The site on this SMI1/KNR4 family protein from Streptomycetaceae poses an awkward chemical problem. Much of it is loop, rich in glycine and other small residues, with aromatic and charged side chains scattered among them, and a 90-residue minibinder has to complement this uneven surface. All structures and binding effects here are computed rather than measured, and may be mistaken.

Target sequence: MTGGFEDRHGFPPGTNEVRPADDDDQVAARRLAQVAPASADLVTFYDSIGDVTWADVGNGYFLGPAVDVLQRLQEDGIVDAGTERKVHGLVIGSNGGGLAYVAGPNGAVYRTRTASLDEPELDKVADDLRQFLELLEHSLTRFIADGETGNL

Starting binder: PPRFRFRTREQYRRAKRILLERYPGLSDEGVDARAVFVAVRATLQRAGGDPADLRRYAERQGVGLRNFFRFRRLVRDAGEAVRLYDLFYA

Predicted structure:
């Protein structure tokens, strides 16, 4: 045991894992490719990854499965932001404050400024999904080293 | 239970303002209004709940555990939880 997490923090450790895609996840990834403006990188990601749950890293980071992306698309539509140049994106997850991560069709990743999706204000946080995942990984490394995740 | 959501940007900012006014030890950078209200709802619905059940609840709500339990302790009791809930939904 790595030093009694519950003793240090006053609560049990949470889920901190990347779940690999199963057959149902891969079906959802193919459906996403058919019905959504998903980048090729996003489809490839969901073909391999079921979800990401880092409940103990900073305030928490959560990338939901492809079926959740499809459900949100069905319920709320694509995320449109900006006044002159809309970002037609898919909500793929959130941080623990409920700020949503939005994957654009060109592959860029954005984050909402508020924990609401009505007429969202977005900041670009990564040029593509690969860079976004590297930034998340760096946030984990930094959190382990000094207890801070940065601005993600 | 469905994930807690703020319906509008204004609702989110109002919740944040309420919390900063009510808890002077919180900062704008440190307050996570969604996490607080998830914790408030858990207190109202799960008083005396088992920590493992509360962990699963927080994770399903997309709230990090450090913040969830921190804010659960910040809202001292069910009476305070009701008052925050009422202020938010007034």
């Amino acid at each position: 045991m790595t030093g009694g997490f519950e003793d240090r923090h006053g609560f049990p450790p949470g889920t901190n894992e990347v779940r690999p895609a199963d057959d149902d996840d891969q079906v959802a990834a193919r459906r996403l490719a058919q019905v959504a403006p998903a980048s090729a990188d996003l489809v490839t990601f969901y073909d391999s990854i079921g979800d990401v749950t880092w409940a103990d890293v900073g305030n928490g980071y959560f990338l939901g499965p492809a079926v959740d992306v499809l459900q949100r698309l069905q319920e709320d539509g694509i995320v449109d932001a900006g006044t002159e140049r809309k970002v037609h994106g898919l909500v793929i997850g959130s941080n623990g404050g409920g700020l949503a991560y939005v994957a654009g069709p060109n592959g860029a990743v954005y984050r909402t400024r508020t924990a609401s999706l009505d007429e969202p204000e977005l900041d670009k946080v990564a040029d593509d999904l690969r860079q976004f995942l590297e930034l998340l990984e760096h946030s984990l490394t930094r959190f382990i080293a000094d207890g801070e995740t940065g601005n993600l | 239970p469905p994930r807690f959501r703020f319906r509008t940007r204004e609702q989110y900012r109002r919740a944040k303002r309420i919390l900063l006014e009510r808890y002077p030890g919180l900062s704008d950078e440190g307050v996570d209004a969604r996490a607080v209200f998830v914790a408030v709802r858990a207190t109202l619905q799960r008083a005396g709940g088992d920590p493992a059940d509360l962990r699963r609840y927080a994770e399903r709500q997309g709230v990090g555990l450090r913040n969830f339990f921190r804010f659960r302790r910040l809202v001292r009791d069910a009476g305070e939880a009701v008052r925050l809930y009422d202020l938010f939904y007034a």

Each step makes substitutions in the incumbent, the best binder so far. Target residues are always identified as the target's; all others belong to the binder.

## Step 1: Positions 12 and 69

Q: Do Tyr12 to Arg and Phe69 to Leu push affinity up or down?

A: Neither, the prediction suggests, so the starting binder stays. In helix 1, Tyr12 rests against target Thr114 and Ala115, whereas Arg12 only grazes target Ser116. In helix 4, Leu69 keeps the contact with target Phe11. The binder shifts, losing backbone hydrogen bonds to target Ser116, but a new salt bridge from Arg55 to target Asp56 may compensate.

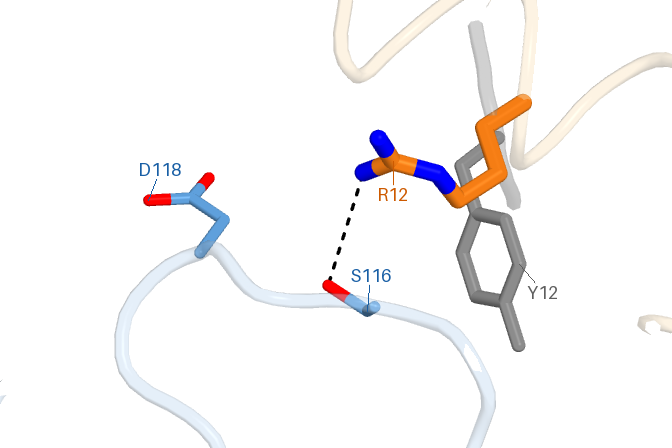
Tyr12 to Arg near target Ser116 and Asp118, with the old binder overlaid on the new pose, the old side chain gray, the new one orange and target residues blue. In every panel, a dashed line is a polar contact in that particular model; the text follows the consensus of the predictions, so the two can differ.

## Step 2: Positions 59 and 67

Q: How does a variant with Glu59 to Ser and Asn67 to Ala fare against the incumbent?

A: It is predicted to fare worse. Glu59, in helix 3, hydrogen-bonds to target Thr15, and Asn67, in helix 4, to target Asn59. Shorter side chains may lose that reach, but the variant cannot be placed reliably, so its contacts are unknown.

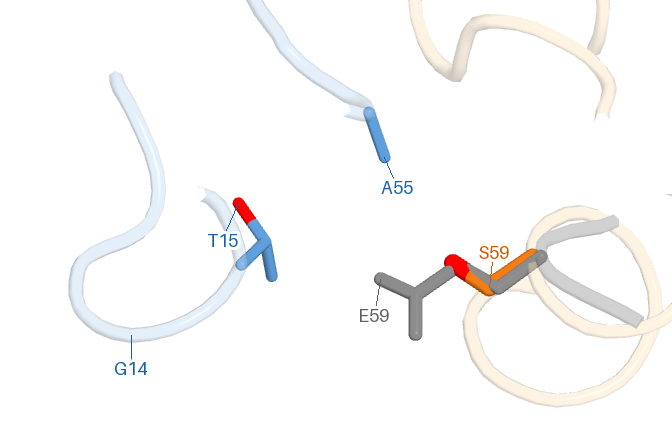
Glu59 to Ser, with target Gly14, Thr15 and Ala55.

## Step 3: Positions 7 and 32

Q: True or false: Arg7 to Pro with Asp32 to Asn would favor binding.

A: True, by a large predicted margin, and both carry forward. Pro7 keeps its loop's backbone hydrogen bond to target Ser116 and adds contact with target Ala115. As the pose shifts, residue 32 in helix 2 leaves target Gly97 to nestle against target Leu99, Thr114 and Ala115, hydrogen-bonding to the alanine's backbone. Proline may stiffen the loop, and an amide is easier to bury than a carboxylate, but the two effects cannot be separated.

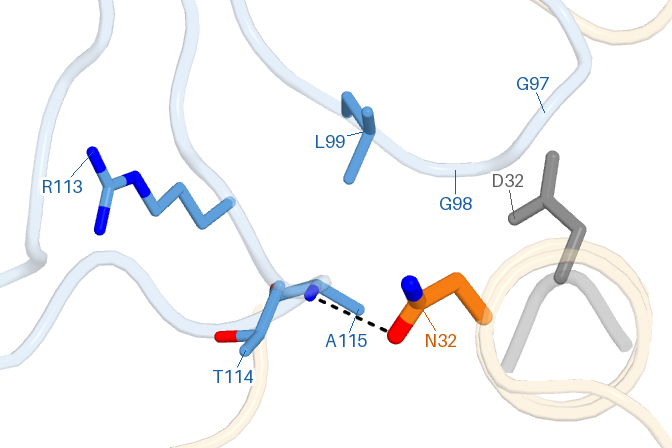
Asp32 to Asn, with the old binder overlaid on the new pose, beside target Gly97, Leu99, Thr114 and Ala115.

## Step 4: Positions 59 and 60

Q: How does Glu59 to Tyr with Arg60 to Asn compare with the incumbent in affinity?

A: It falls short in the prediction. Tyr59 still hydrogen-bonds to target Thr15, though no longer to its backbone, and Asn60 gives up a salt bridge to target Asp68. Either substitution could be responsible.

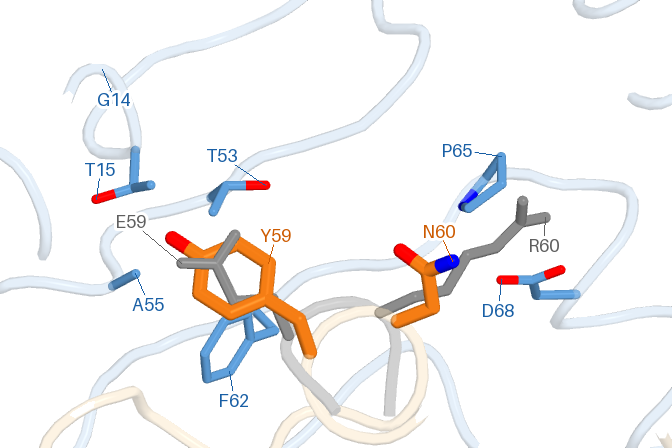
Glu59 to Tyr and Arg60 to Asn, with target Thr15, Thr53, Ala55 and Asp68.

## Step 5: Position 69

Q: True or false: the Phe69 to Tyr variant binds less tightly than the incumbent.

A: False; it is predicted to bind more tightly and becomes the incumbent. Phe69 has no steady contact at this stage, while Tyr69 lies against target Phe11 and Pro12. Nearby, Leu65 regains a backbone hydrogen bond with target Ala55. A better-seated helix 4 may explain the gain, which comes despite losing the Arg60 salt bridge.

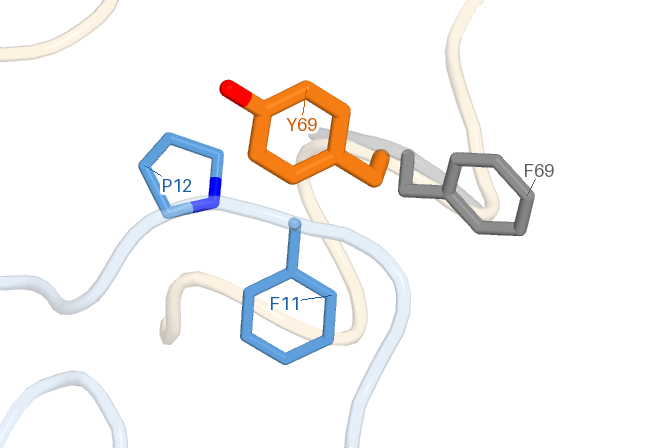
Phe69 to Tyr, with target Phe11 and Pro12.

## Step 6: Positions 7 and 62

Q: Is a variant with Pro7 to Phe and Gly62 to Leu going to bind worse?

A: Yes, far worse by prediction. Phe7 retains proline's contacts, and Leu62, like the loop glycine it replaces, hardly meets the target. The pose shifts, however, and Arg3 loses its salt bridge to target Asp68. Proline and glycine both have unusual backbone preferences, so replacing either might reshape a loop.

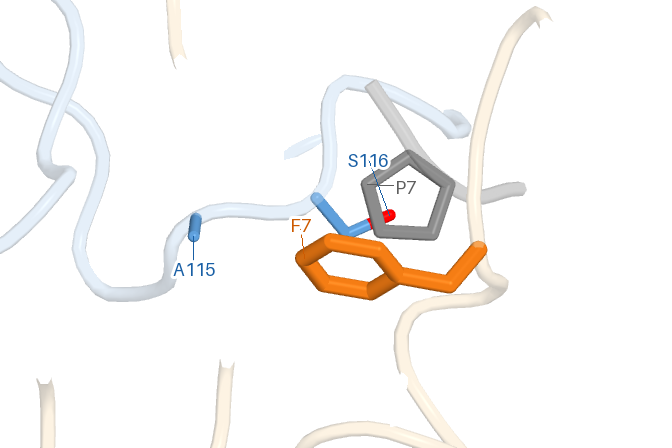
Pro7 to Phe, with target Ala115 and Ser116.

## Step 7: Positions 3 and 29

Q: Do Arg3 to Asp and Glu29 to Thr move affinity up or down?

A: Down, and steeply, in the prediction. Arg3, in the opening loop, pairs with target Asp68 and touches target Gln71; Asp3 makes no lasting contact, perhaps because the two acids repel. In helix 2, Thr29 loses glutamate's hydrogen bond to target Asn59, which may also contribute.

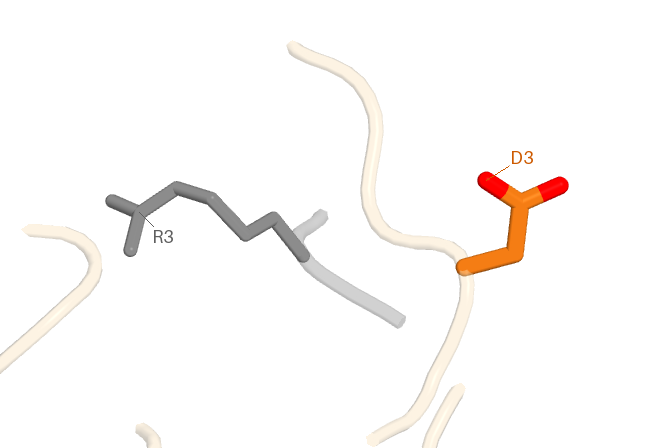
Arg3 to Asp, with the old binder overlaid on the new pose and no target residue near enough to draw.

## Step 8: Positions 6 and 65

Q: How does the binder fare with Phe6 to Arg and Leu65 to Thr?

A: It is predicted to fare better, and both are kept. Arg6 trades some of phenylalanine's packing for hydrogen bonds to the backbone of target Gly98 and Ala115, despite the like charge of nearby target Arg72. Thr65 preserves leucine's contact with target Phe11 and backbone pairing with target Ala55, adding hydrogen bonds to target Asp56 and the backbone of target Gly14 and Ala55. Both plausibly satisfy exposed polar groups, though neither is tested alone.

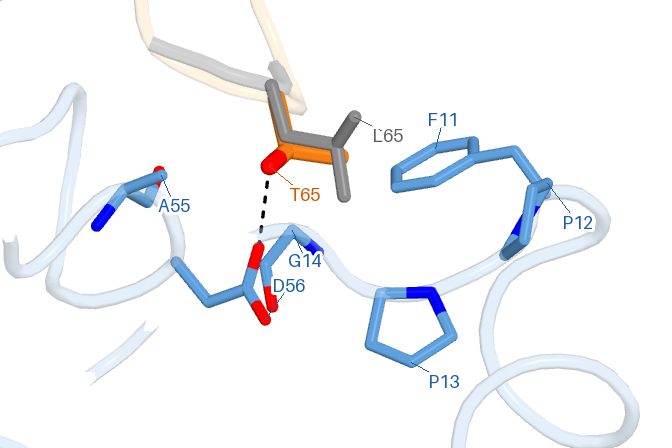
Leu65 to Thr, with target Phe11, Gly14, Ala55 and Asp56.

## Step 9: Positions 33 and 69

Q: True or false: Ala33 to Tyr with Tyr69 to His would favor binding.

A: False; the pair is expected to disfavor it. Ala33, in helix 2, fits against target Gly97, which the bulkier tyrosine merely brushes. His69 keeps target Phe11 but loses target Pro12. Poorer packing at either site could account for the decline.

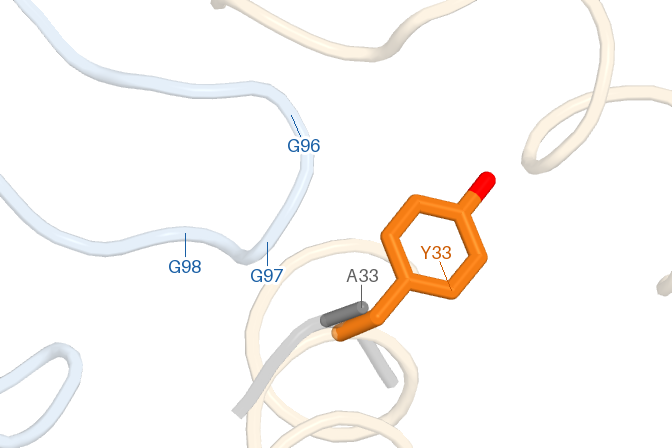
Ala33 to Tyr, with target Gly96, Gly97 and Gly98.

## Step 10: Positions 3 and 66

Q: How does affinity with Arg3 to Leu and Arg66 to Pro compare with the incumbent's?

A: The predictions match closely, and the incumbent stays. Leu3 forfeits the salt bridge but lies along target Asp68, Gln71 and Arg72, while Arg60 picks up a bridge to target Asp68. Position 3 therefore seems not to require a positive charge. Residue 66, in helix 4, makes little contact either way.

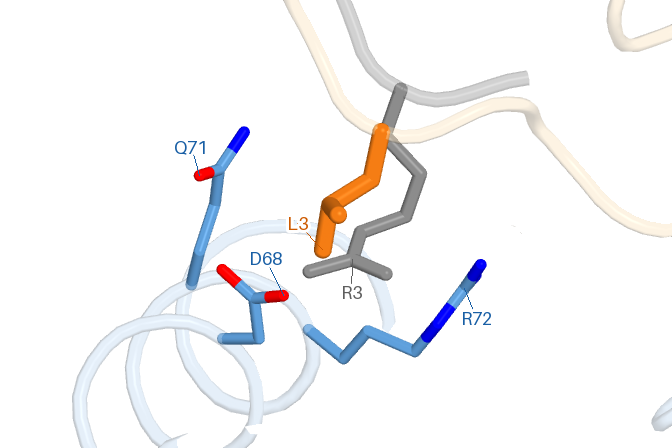
Arg3 to Leu, with target Asp68, Gln71 and Arg72.

## Step 11: Position 36

Q: True or false: the Val36 to Tyr variant binds less tightly than the incumbent.

A: True, its modelled binding is weaker. Val36, in helix 2, touches target Gly98, and tyrosine adds target Gly97 and Ala115. Yet Thr8 loses contact with target Asp118, and Arg9 loses hydrogen bonds to the backbone of target Asp118 and Glu119. The larger ring may unsettle this neighboring patch.

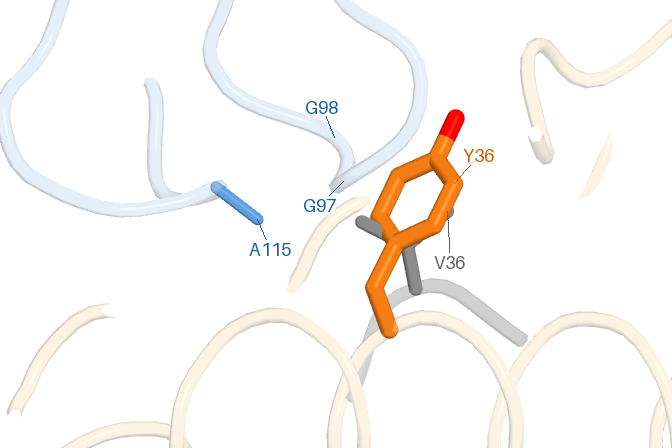
Val36 to Tyr, with target Gly97, Gly98 and Ala115.

## Step 12: Positions 7 and 29

Q: Will Pro7 to Trp with Glu29 to Ser make binding worse?

A: Yes, predicted binding is worse. Trp7 keeps the backbone hydrogen bond to target Ser116 but no longer sits snugly against that residue, and Ser29 loses the bond to target Asn59. Lost rigidity or lost reach could explain it.

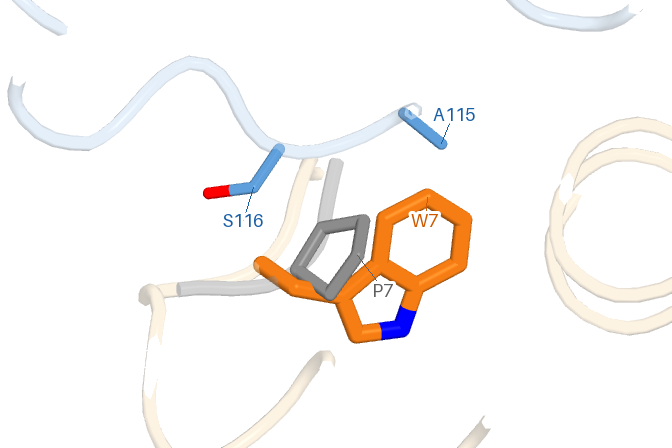
Pro7 to Trp, with target Ala115 and Ser116.

## Step 13: Position 62

Q: Does Gly62 to Gln push affinity up or down?

A: In neither direction, it seems from the prediction, so glycine stays. Glutamine turns a glancing contact into packing against target Phe62 and Gly93, plus hydrogen bonds to target Ser94. The contacts do not explain why this brings no gain.

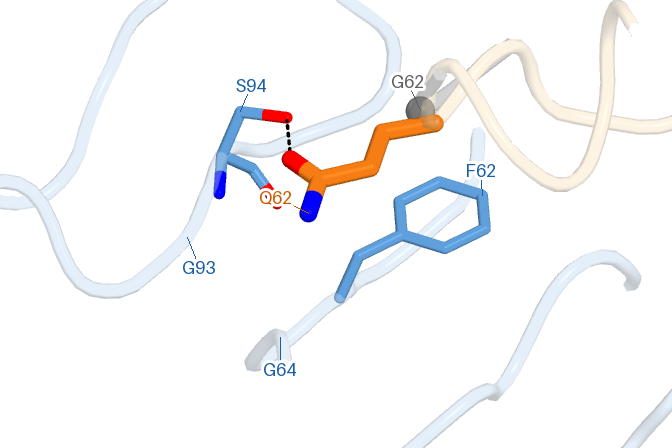
Gly62 to Gln, with target Phe62, Gly93 and Ser94.

## Step 14: Positions 3 and 32

Q: How does Arg3 to Phe with Asn32 to Arg fare against the incumbent?

A: About equally in the prediction, and neither is kept. Phe3 loses the salt bridge but leans on target Asp68 and Arg72. Arg32 stays against target Leu99 and Thr114, hydrogen-bonding to the target backbone at Gly97 instead of Ala115. These exchanges may roughly balance.

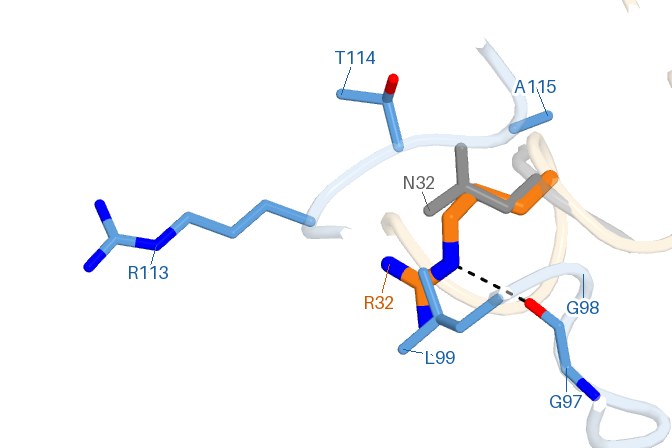
Asn32 to Arg, with target Gly97, Leu99, Thr114 and Ala115.

## Step 15: Position 59

Q: True or false: Glu59 to Leu would favor binding.

A: False; computed binding is essentially unaffected, and glutamate stays. Leucine retains contact with target Thr53 but drops the hydrogen bonds to target Thr15. Those bonds appear dispensable here, so the setbacks in steps 2 and 4 may reflect the particular replacements or their partner substitutions.

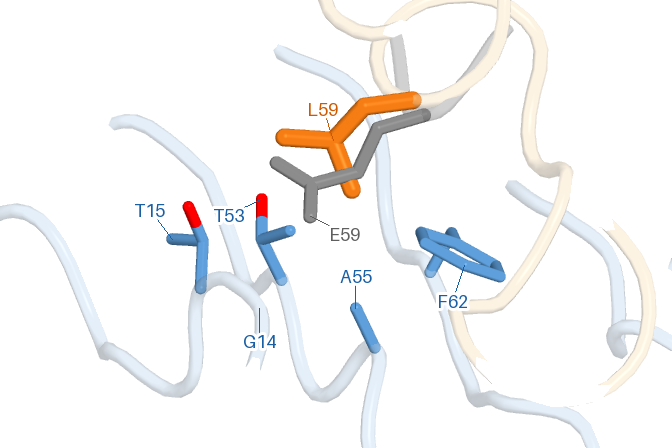
Glu59 to Leu, with target Thr15, Thr53 and Ala55.

## What the target wants

The best design combines Phe6 to Arg, Arg7 to Pro, Asp32 to Asn, Leu65 to Thr and Phe69 to Tyr, and is predicted to bind far better than the start.

Its sequence: PPRFRRPTREQYRRAKRILLERYPGLSDEGVNARAVFVAVRATLQRAGGDPADLRRYAERQGVGTRNFYRFRRLVRDAGEAVRLYDLFYA

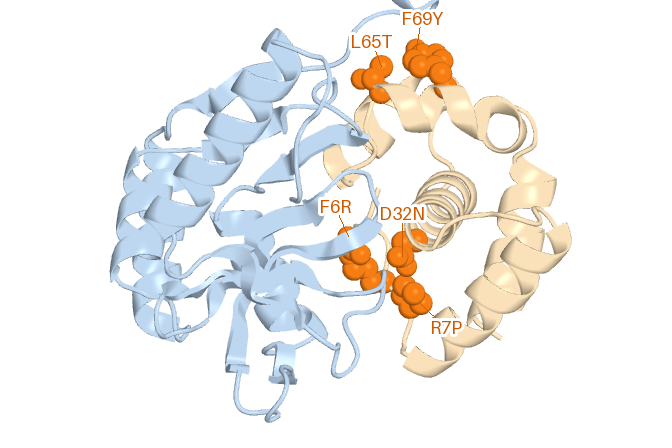
The whole final complex, with the target pale blue, the binder pale orange and side chains that differ from the start as orange spheres.

The predictions favor a binder that hydrogen-bonds to the target's exposed backbone. Arg6, Pro7, Thr8 and Arg9 follow the target loop from Ala115 to Glu119, while position 32 suits a non-acidic hydrogen-bond donor, asparagine or arginine. Around target Phe11, the favored residues are a small, polar Thr65 and an aromatic Tyr69. Facing target Gly97 and Gly98, compact side chains are preferred at 33 and 36, with Glu29 reaching to target Asn59.

There is latitude for arginine, leucine or phenylalanine at 3, glutamate or leucine at 59, and glycine or glutamine at 62. The predictions disfavor tyrosine at 36. On the weaker evidence of paired substitutions, they also disfavor an acid at 3, large aromatics at 7 or 33, shorter side chains at 29 and histidine at 69.